Design review of a minibinder against a Wolbachia tandem repeat protein

The binder covered a largely hydrophobic surface on the WD_0033/WD_0034 family tandem repeat-containing protein from Wolbachia. Helices bearing aromatic and aliphatic side chains made up most of this surface, bordered by a short strand and a loop carrying a lysine. All structures and outcomes described here were computed, and none came from a binding experiment.

The target sequence, possibly a single domain of the protein: MYTLTSLGFAIHHNKGRYINVILTKAQENGILQDILASRNIVQYLNIIAYTLTPLNFAIYKGNNECINSILIRVQNSDTLRNILTSKDIVQLPGVTYVIKPFAFAIYKGNNKCVNSILI

The starting binder: MEELFKKSNFAPEMIKALKSMYKLAEKAIKIADKKVEKKKLDPKKGREYRNMKEDAIQVKKLVKKGLKGKDAKINLMLAANHYIDIVEVLNQ

Predicted structure:
């Protein structure tokens, strides 16, 4: 079960034009950091839950075009540091992990992303 | 450690990242020891470098566990979390 923001929905369905429109509008309106801090929820049988920012949700989906679109737009700003240090939630049976995008890319085995955001 | 990297079945990009994490952890231990030994730091900075050293020890341990195949996804994820905390201290 998915509980998604508008950006999360566009990432989930790989709607590249919508992703780019949302990101461009957010950047123009000075709310890009807020949009990139929004949360998307993925739930499995009330046992496993992920609470993910757009970057981590793109990593979860393997949507590398979206990952690159986000990174390019924030590459020279404090927003990059904020999204790379975000504290997203992975809830597993009996344990909860706080994860950051690099750690989540490692966990998901997203090799292109791991290489893109190393350091 | 090189034999563990060679015997693993991870992709080259993953191996490169894990090697970088391990190498930085080794450097972070040396940096923390130097900073604590050579300069009287305020208590807050002293704790920060000691915590970085503990993170680095965990990175080395968890990378090794992950390469041996024991709960690889979880252990490597946890290693990466500690690695990020090291990078944050070093970039201040």
């Amino acid at each position: 079960m998915y509980t998604l923001t508008s950006l999360g929905f566009a990432i989930h369905h790989n709607k590249g034009r919508y992703i780019n429109v949302i990101l461009t509008k957010a950047q123009e309106n000075g709310i890009l950091q807020d949009i990139l801090a929004s949360r998307n929820i993925v739930q499995y049988l009330n046992i496993i839950a992920y609470t993910l920012t757009p970057l981590n949700f793109a990593i979860y989906k393997g949507n590398n075009e979206c990952i690159n679109s986000i990174l390019i737009r924030v590459q020279n700003s404090d927003t990059l540091r904020n999204i790379l240090t975000s504290k997203d939630i992975v809830q597993l049976p009996g344990v909860t992990y706080v994860i950051k995008p690099f750690a989540f890319a490692i966990y998901k085995g997203n090799n292109k992303c791991v290489n893109s955001i190393l350091i | 450690m090189e034999e563990l990297f060679k015997k693993s079945n991870f992709a080259p990009e993953m191996i490169k990242a894990l090697k970088s994490m391990y190498k930085l952890a080794e450097k972070a231990i040396k940096i923390a020891d130097k900073k604590v030994e050579k300069k009287k730091l305020d208590p807050k900075k002293g704790r920060e470098y000691r915590n970085m050293k503990e993170d680095a020890i965990q990175v080395k341990k968890l990378v090794k566990k992950g390469l041996k195949g024991k709960d690889a996804k979880i252990n490597l994820m946890l290693a990466a979390n500690h690695y990020i905390d090291i990078v944050e201290v070093l970039n201040q």

The starting binder engaged the target through its second and fourth helices. On helix 2, E13 lay against target N111 and N115, M14 against target I106 and V114, S20 against target L118, and M21 against target F102. On helix 4, K73, I74, M77 and L78 covered the area around target Y97 and Y107, while A80, Y83 and I84 gathered around target F102. Binder N81 formed a hydrogen bond to the backbone of target V98, and binder D85 and E88 formed salt bridges with target K100. Each candidate was made from the current lead, meaning the best design up to that point, and compared with it.

The first candidate combined E54K and M77F, and it was a better predicted binder. Position 54, on helix 3, had no lasting contact with the target in either form. M77 had reached target Y97, I99, A103 and Y107, whereas the phenylalanine rested on just A103 and Y107, and binder I74 and L78 lost their contacts with the target tyrosines. A rigid ring may have fitted this spot better than a flexible chain that touched more residues. Both swaps were carried forward.

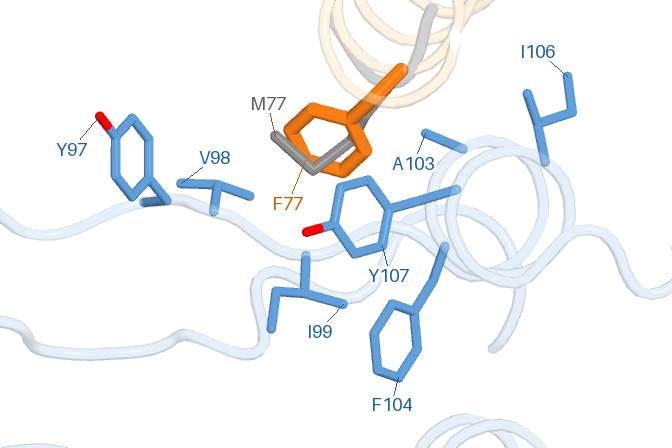
M77F is shown with the old side chain in gray, the new one in orange, and target residues including Y97, A103 and Y107 in blue. Each close-up shows one of several predicted models, with close polar atoms joined by dashes; some don't hold up in repeat predictions, and the text doesn't count them.

Together, E37A, R50K and A56G were predicted to be tolerated, with little change either way. None of these positions on helices 2 and 3 engaged the target steadily before or after, and the current lead stayed as it was.

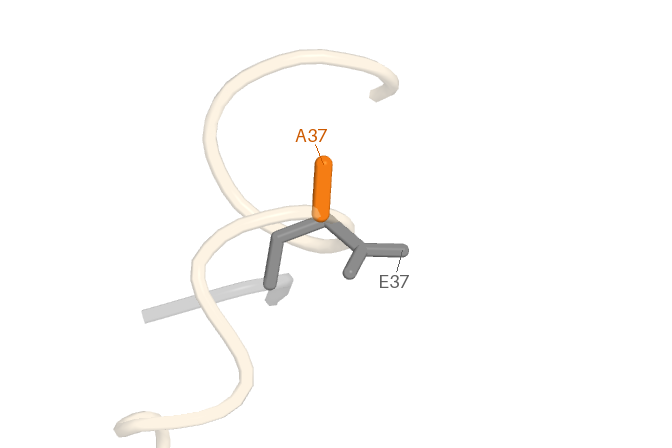
E37A is shown with no target residue near enough to draw.

The reversal F77M was predicted to impair binding. Methionine regained target Y97 and I99, and binder I74 and L78 recovered their old contacts, so the breadth of contact did not explain the result. Because K54 remained in place, this candidate isolated position 77 and showed a predicted preference for phenylalanine, which was kept.

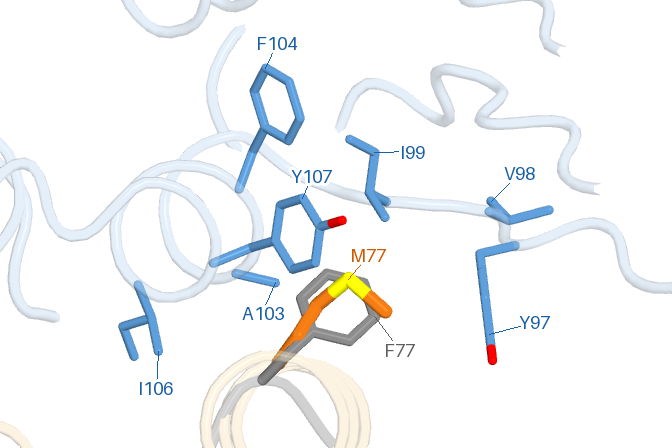
F77M is shown beside target Y97, I99, A103 and Y107.

With K73A, predicted affinity fell. Both side chains touched target Y107, but the long, flexible stem of lysine can cover more of an aromatic ring than a methyl group, and its charge can interact favorably with the ring face. Either loss could have accounted for the drop, and K73 was retained.

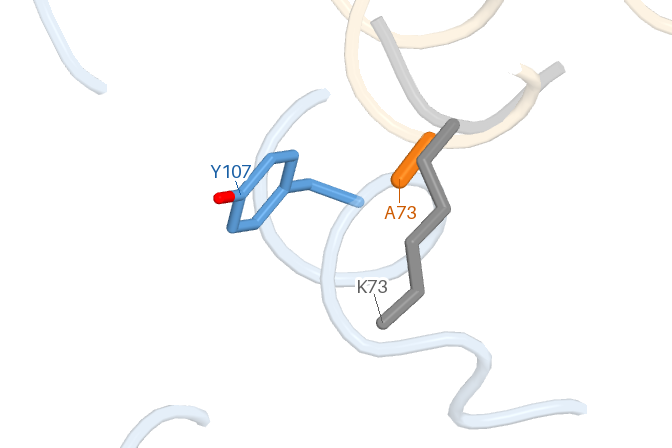
K73A is shown next to target Y107.

The next candidate carried E48D, A56G and L78H, a set predicted to be advantageous. Positions 48 and 56 stayed clear of the target. L78 had no steady partner in the current lead, but histidine settled against target Y97, and binder A80 also gained contact with target I106. Pairing of the histidine and tyrosine rings was a plausible cause, although L78H was never tested alone. All three swaps entered the current lead.

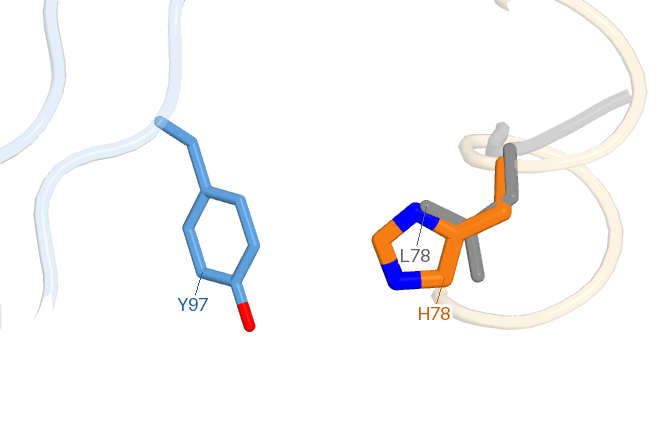
L78H is shown next to target Y97.

Pairing E13R with A80L was predicted to be severely damaging. E13 had lain against target N111 and N115, and A80 against target F102, A103 and I106. The candidate could not be placed reliably on the target, so its new contacts were unknown. Leucine may have been too large for the space alanine occupied, but the charge reversal at position 13 could also have contributed. Neither swap was kept.

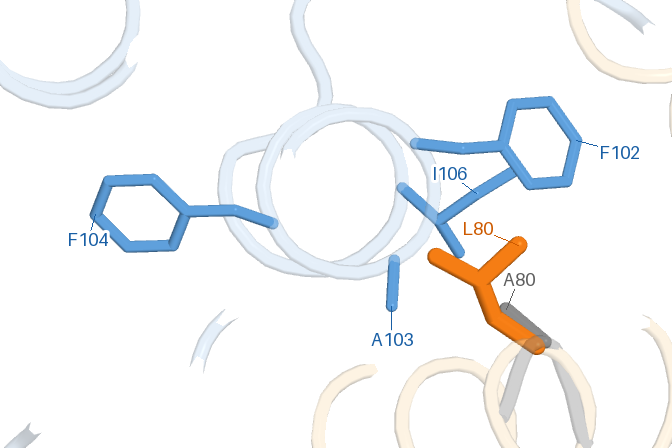
A80L, overlaid on the earlier design's pose, is shown with target F102, A103, F104 and I106.

I29E left predicted affinity about level. This helix 2 position made no sustained contact with the target as either residue, and the loss of the contact between binder A80 and target I106 carried no evident cost. The swap was not adopted.

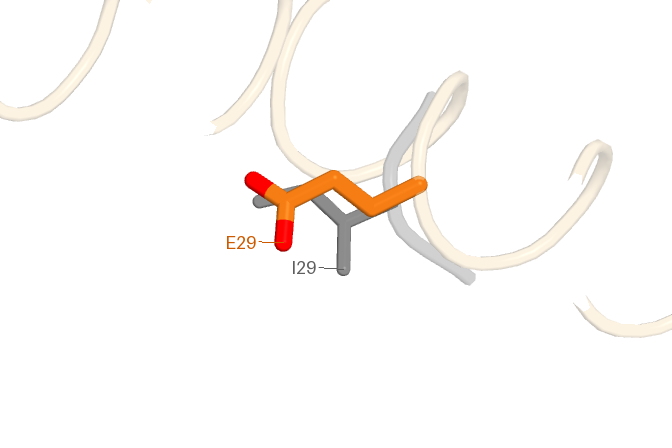
I29E is shown with no target residue within drawing range.

A candidate with F77M, H78L and I84N was a poorer predicted binder. M77 spread back toward target Y97 and I99, and L78 still touched Y97. At position 84, asparagine kept target K100 but lost target F102, as might be expected of a polar group replacing a hydrophobic one. Helix 2 also rearranged its contacts, gaining a backbone hydrogen bond between binder E13 and target N115 while binder S20 left target L118. Since F77M had been unfavorable alone, the share of the other swaps was unclear. The current lead stood.

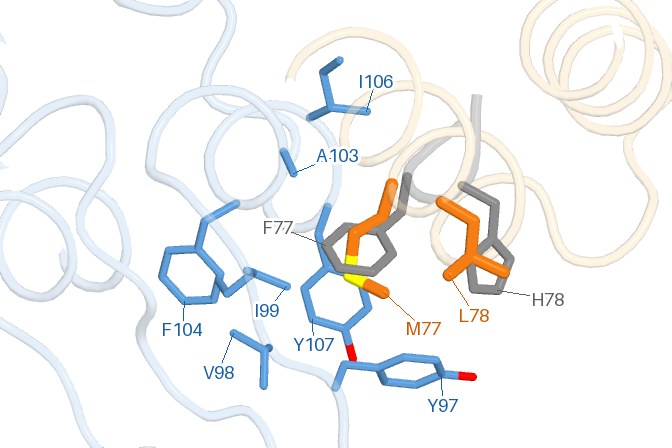
F77M and H78L are shown among target residues including Y97, I99, A103 and Y107.

E13N, F77W and A80Y together were expected to hurt greatly. No dependable binding arrangement emerged to replace the old contacts of E13 with the target asparagines, or of F77 and A80 with the target helix running from F102 to Y107. Two enlarged side chains facing that helix may have crowded it, though no single swap could be blamed. The candidate was dropped.

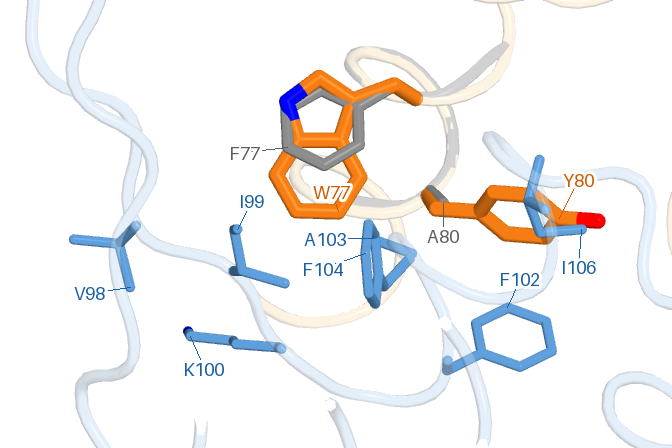
F77W and A80Y, superimposed on the earlier design's pose, are shown near target I99, F102, A103 and I106.

When F77M was combined with I84M, predicted affinity fell steeply. M77 again reached target Y97 and I99, and M84 touched target K100 and F102 just as isoleucine had. Binder N81 gained a hydrogen bond to the backbone of target V98, among other additions, but binder S20, A80 and Y83 lost target L118, I106 and I119, respectively. Branched isoleucine may have supported that side of the interface better, although its role was not isolated. Both swaps were discarded.

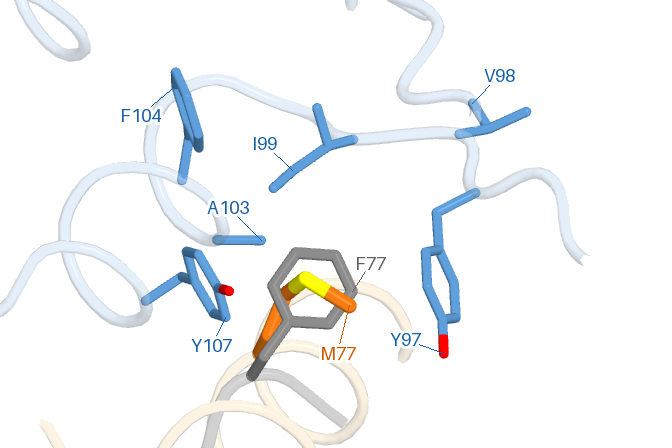
F77M is shown with nearby target residues including Y97, I99, A103 and Y107.

The combination of A80M, N81Y and Y83F gave a far poorer predicted binder. In the current lead, A80 sat against target F102, A103 and I106, N81 grazed target V98, K100 and A103, and Y83 met target F102 and I119. The candidate had no trustworthy placement and was set aside. As with leucine and tyrosine, a larger residue at position 80 coincided with a large predicted loss, though always alongside other swaps.

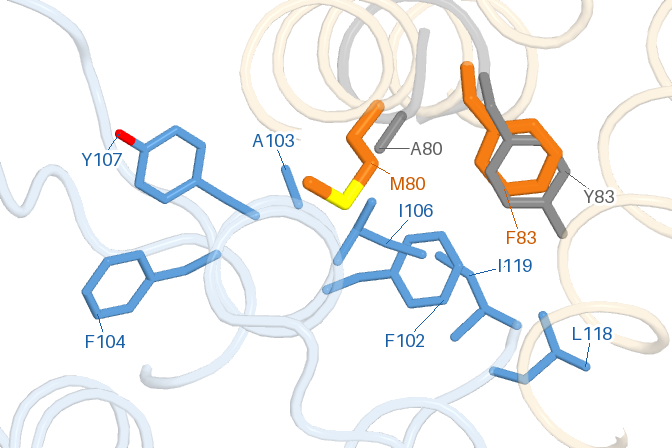
A80M and Y83F, laid over the earlier design's pose, are shown near target F102, A103, I106 and I119.

A80G alone was predicted to improve binding. Glycine only brushed target F102, A103 and I106, where alanine had rested, but its neighbors gained contacts. Binder M21 reached target I106, F77 reached target F104, and N81 formed a hydrogen bond to the backbone of target V98. Meanwhile binder A11, M14 and Y83 lost target N111, G109 and I119, respectively. Removing the methyl group probably let helix 4 seat more closely, a reading consistent with the bulkier residues tried there. This candidate became the current lead.

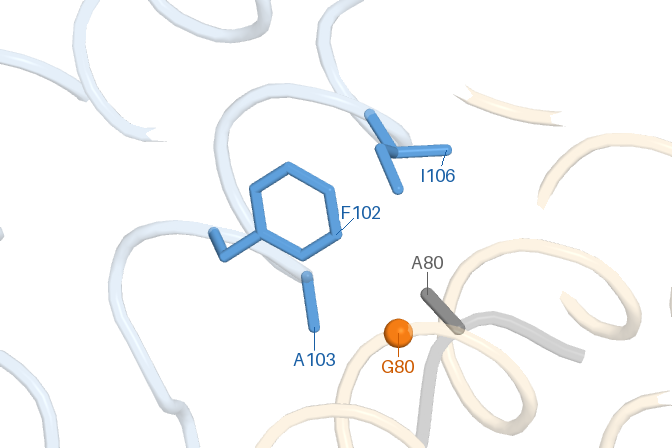
A80G is shown facing target F102, A103 and I106.

S20F, M21R and I84E were jointly predicted to impair binding severely. S20 had touched target L118, M21 target F102 and I106, and I84 target K100 and F102. The new complex was too uncertain for its contacts to be read. Placing charged groups around target F102 was a likely penalty, even with target K100 available to the glutamate, and the bulk at position 20 may have added to it. None was retained.

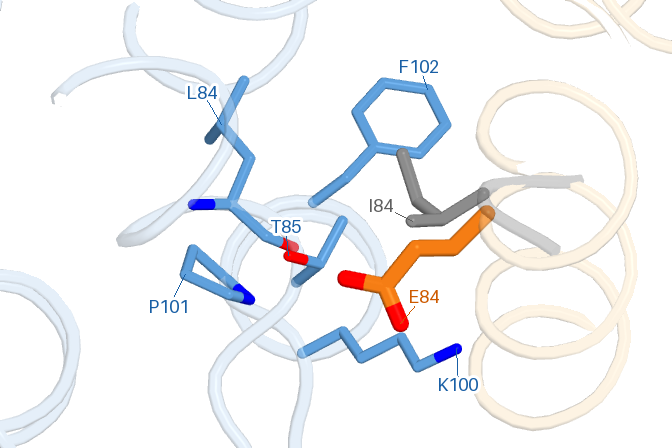
I84E, overlaid on the earlier design's pose, is shown with the target's L84, T85, K100, P101 and F102.

Predicted affinity also fell sharply with N81D and V87F. N81 had hydrogen-bonded to the target backbone at V98 and K100, whereas aspartate only skimmed target K100 and A103. Aspartate lacks the amide donor of asparagine, which could explain the missing bonds. F87 made firmer contact with target I119 than valine had, but binder H78 lost target Y97 and binder E88 lost its salt bridge to target K100. The effects of the two swaps were not separated, and neither was kept.

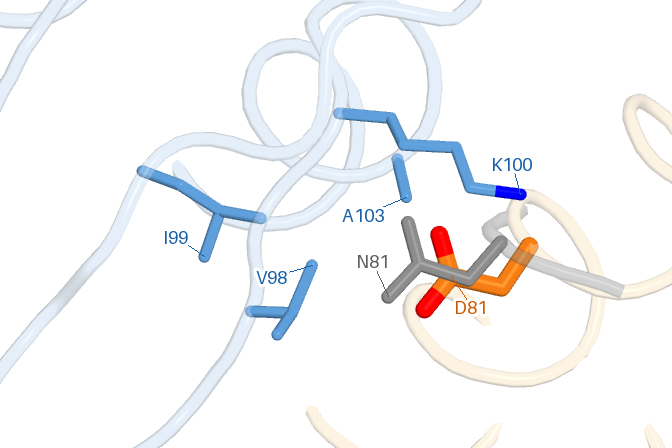
N81D is shown beside target V98, I99, K100 and A103.

The single swap M14Y was predicted to be highly damaging. Methionine had nestled against target I106 and V114, and with tyrosine the binder found no convincing position on the target. The site probably needed a pliable nonpolar chain and could not accommodate a rigid ring with a hydroxyl group. M14 stayed.

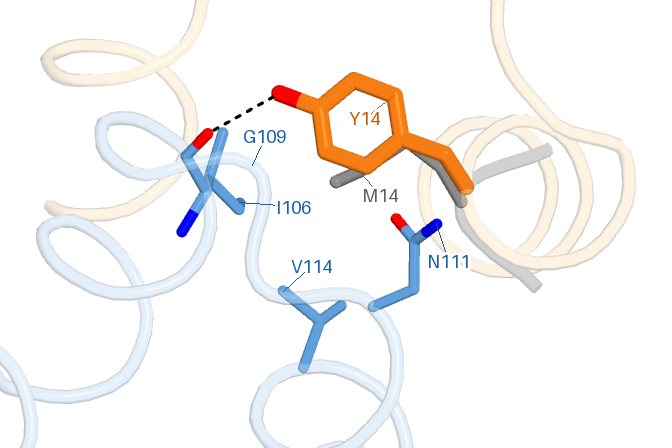
M14Y is shown among target I106, G109, N111 and V114.

A candidate carrying K73Y and Y83M was expected to hurt binding badly. It replaced the lysine lying on target Y107 and the ring lying on target F102, and no reliable complex was modelled. The earlier alanine swap had suggested that position 73 was sensitive, but either change could have been responsible here. The current lead was unchanged.

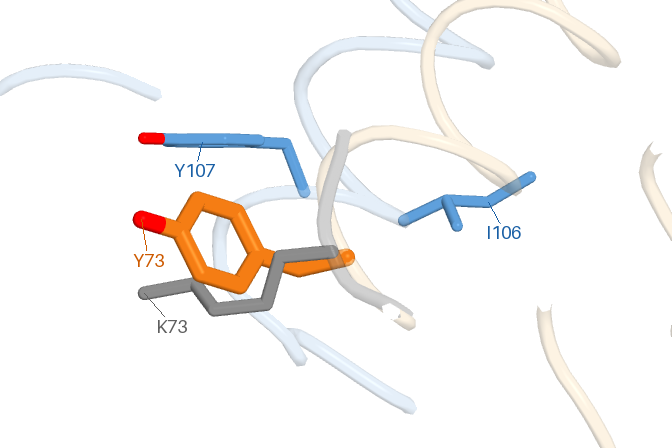
K73Y, superimposed on the earlier design's pose, is shown with target I106 and Y107.

V87E was predicted to be tolerated, with no clear gain. Valine had made only glancing contact with target I119, and glutamate made none that persisted, suggesting that this position lay at the rim of the interface. The swap was not carried forward.

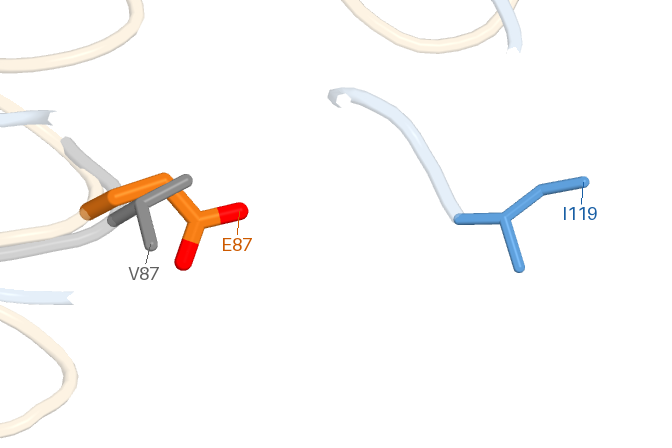
V87E is shown near target I119.

The best design overall was the candidate that introduced A80G. It carried E48D, E54K, A56G, M77F, L78H and A80G, had a confidently modelled interface, and was a far better predicted binder than the starting design.

Its sequence: MEELFKKSNFAPEMIKALKSMYKLAEKAIKIADKKVEKKKLDPKKGRDYRNMKKDGIQVKKLVKKGLKGKDAKINLFHAGNHYIDIVEVLNQ

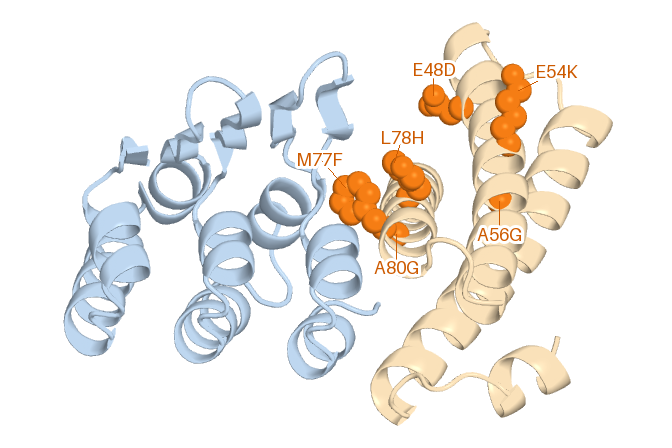
The whole final complex is shown with the target in pale blue, the binder in pale orange, and the side chains that differ from the start as orange spheres.

Against this target, the predictions favored a close fit along binder helix 4. That meant glycine at position 80, phenylalanine at 77 over target I99, A103, F104 and Y107, and lysine at 73 along target Y107. On helix 2, they favored flexible methionine over tyrosine at 14, against target I106 and V114. Single swaps supported each of these choices. Combined swaps gave less direct support to histidine at 78 beside target Y97, asparagine at 81 for hydrogen bonds to the target backbone, and the hydrophobic surfaces of binder M21, Y83 and I84 around target F102. Binder D85 and E88 paired with target K100 in the final model but were never varied.

The predictions argued against returning to methionine at 77, shortening 73 to alanine or putting tyrosine at 14. They also disfavored candidates with bulk at 80, charges around target F102, or no amide at 81. The swaps that made little predicted difference lay at the rim or away from the interface, at binder positions 29, 37, 50, 56 and 87.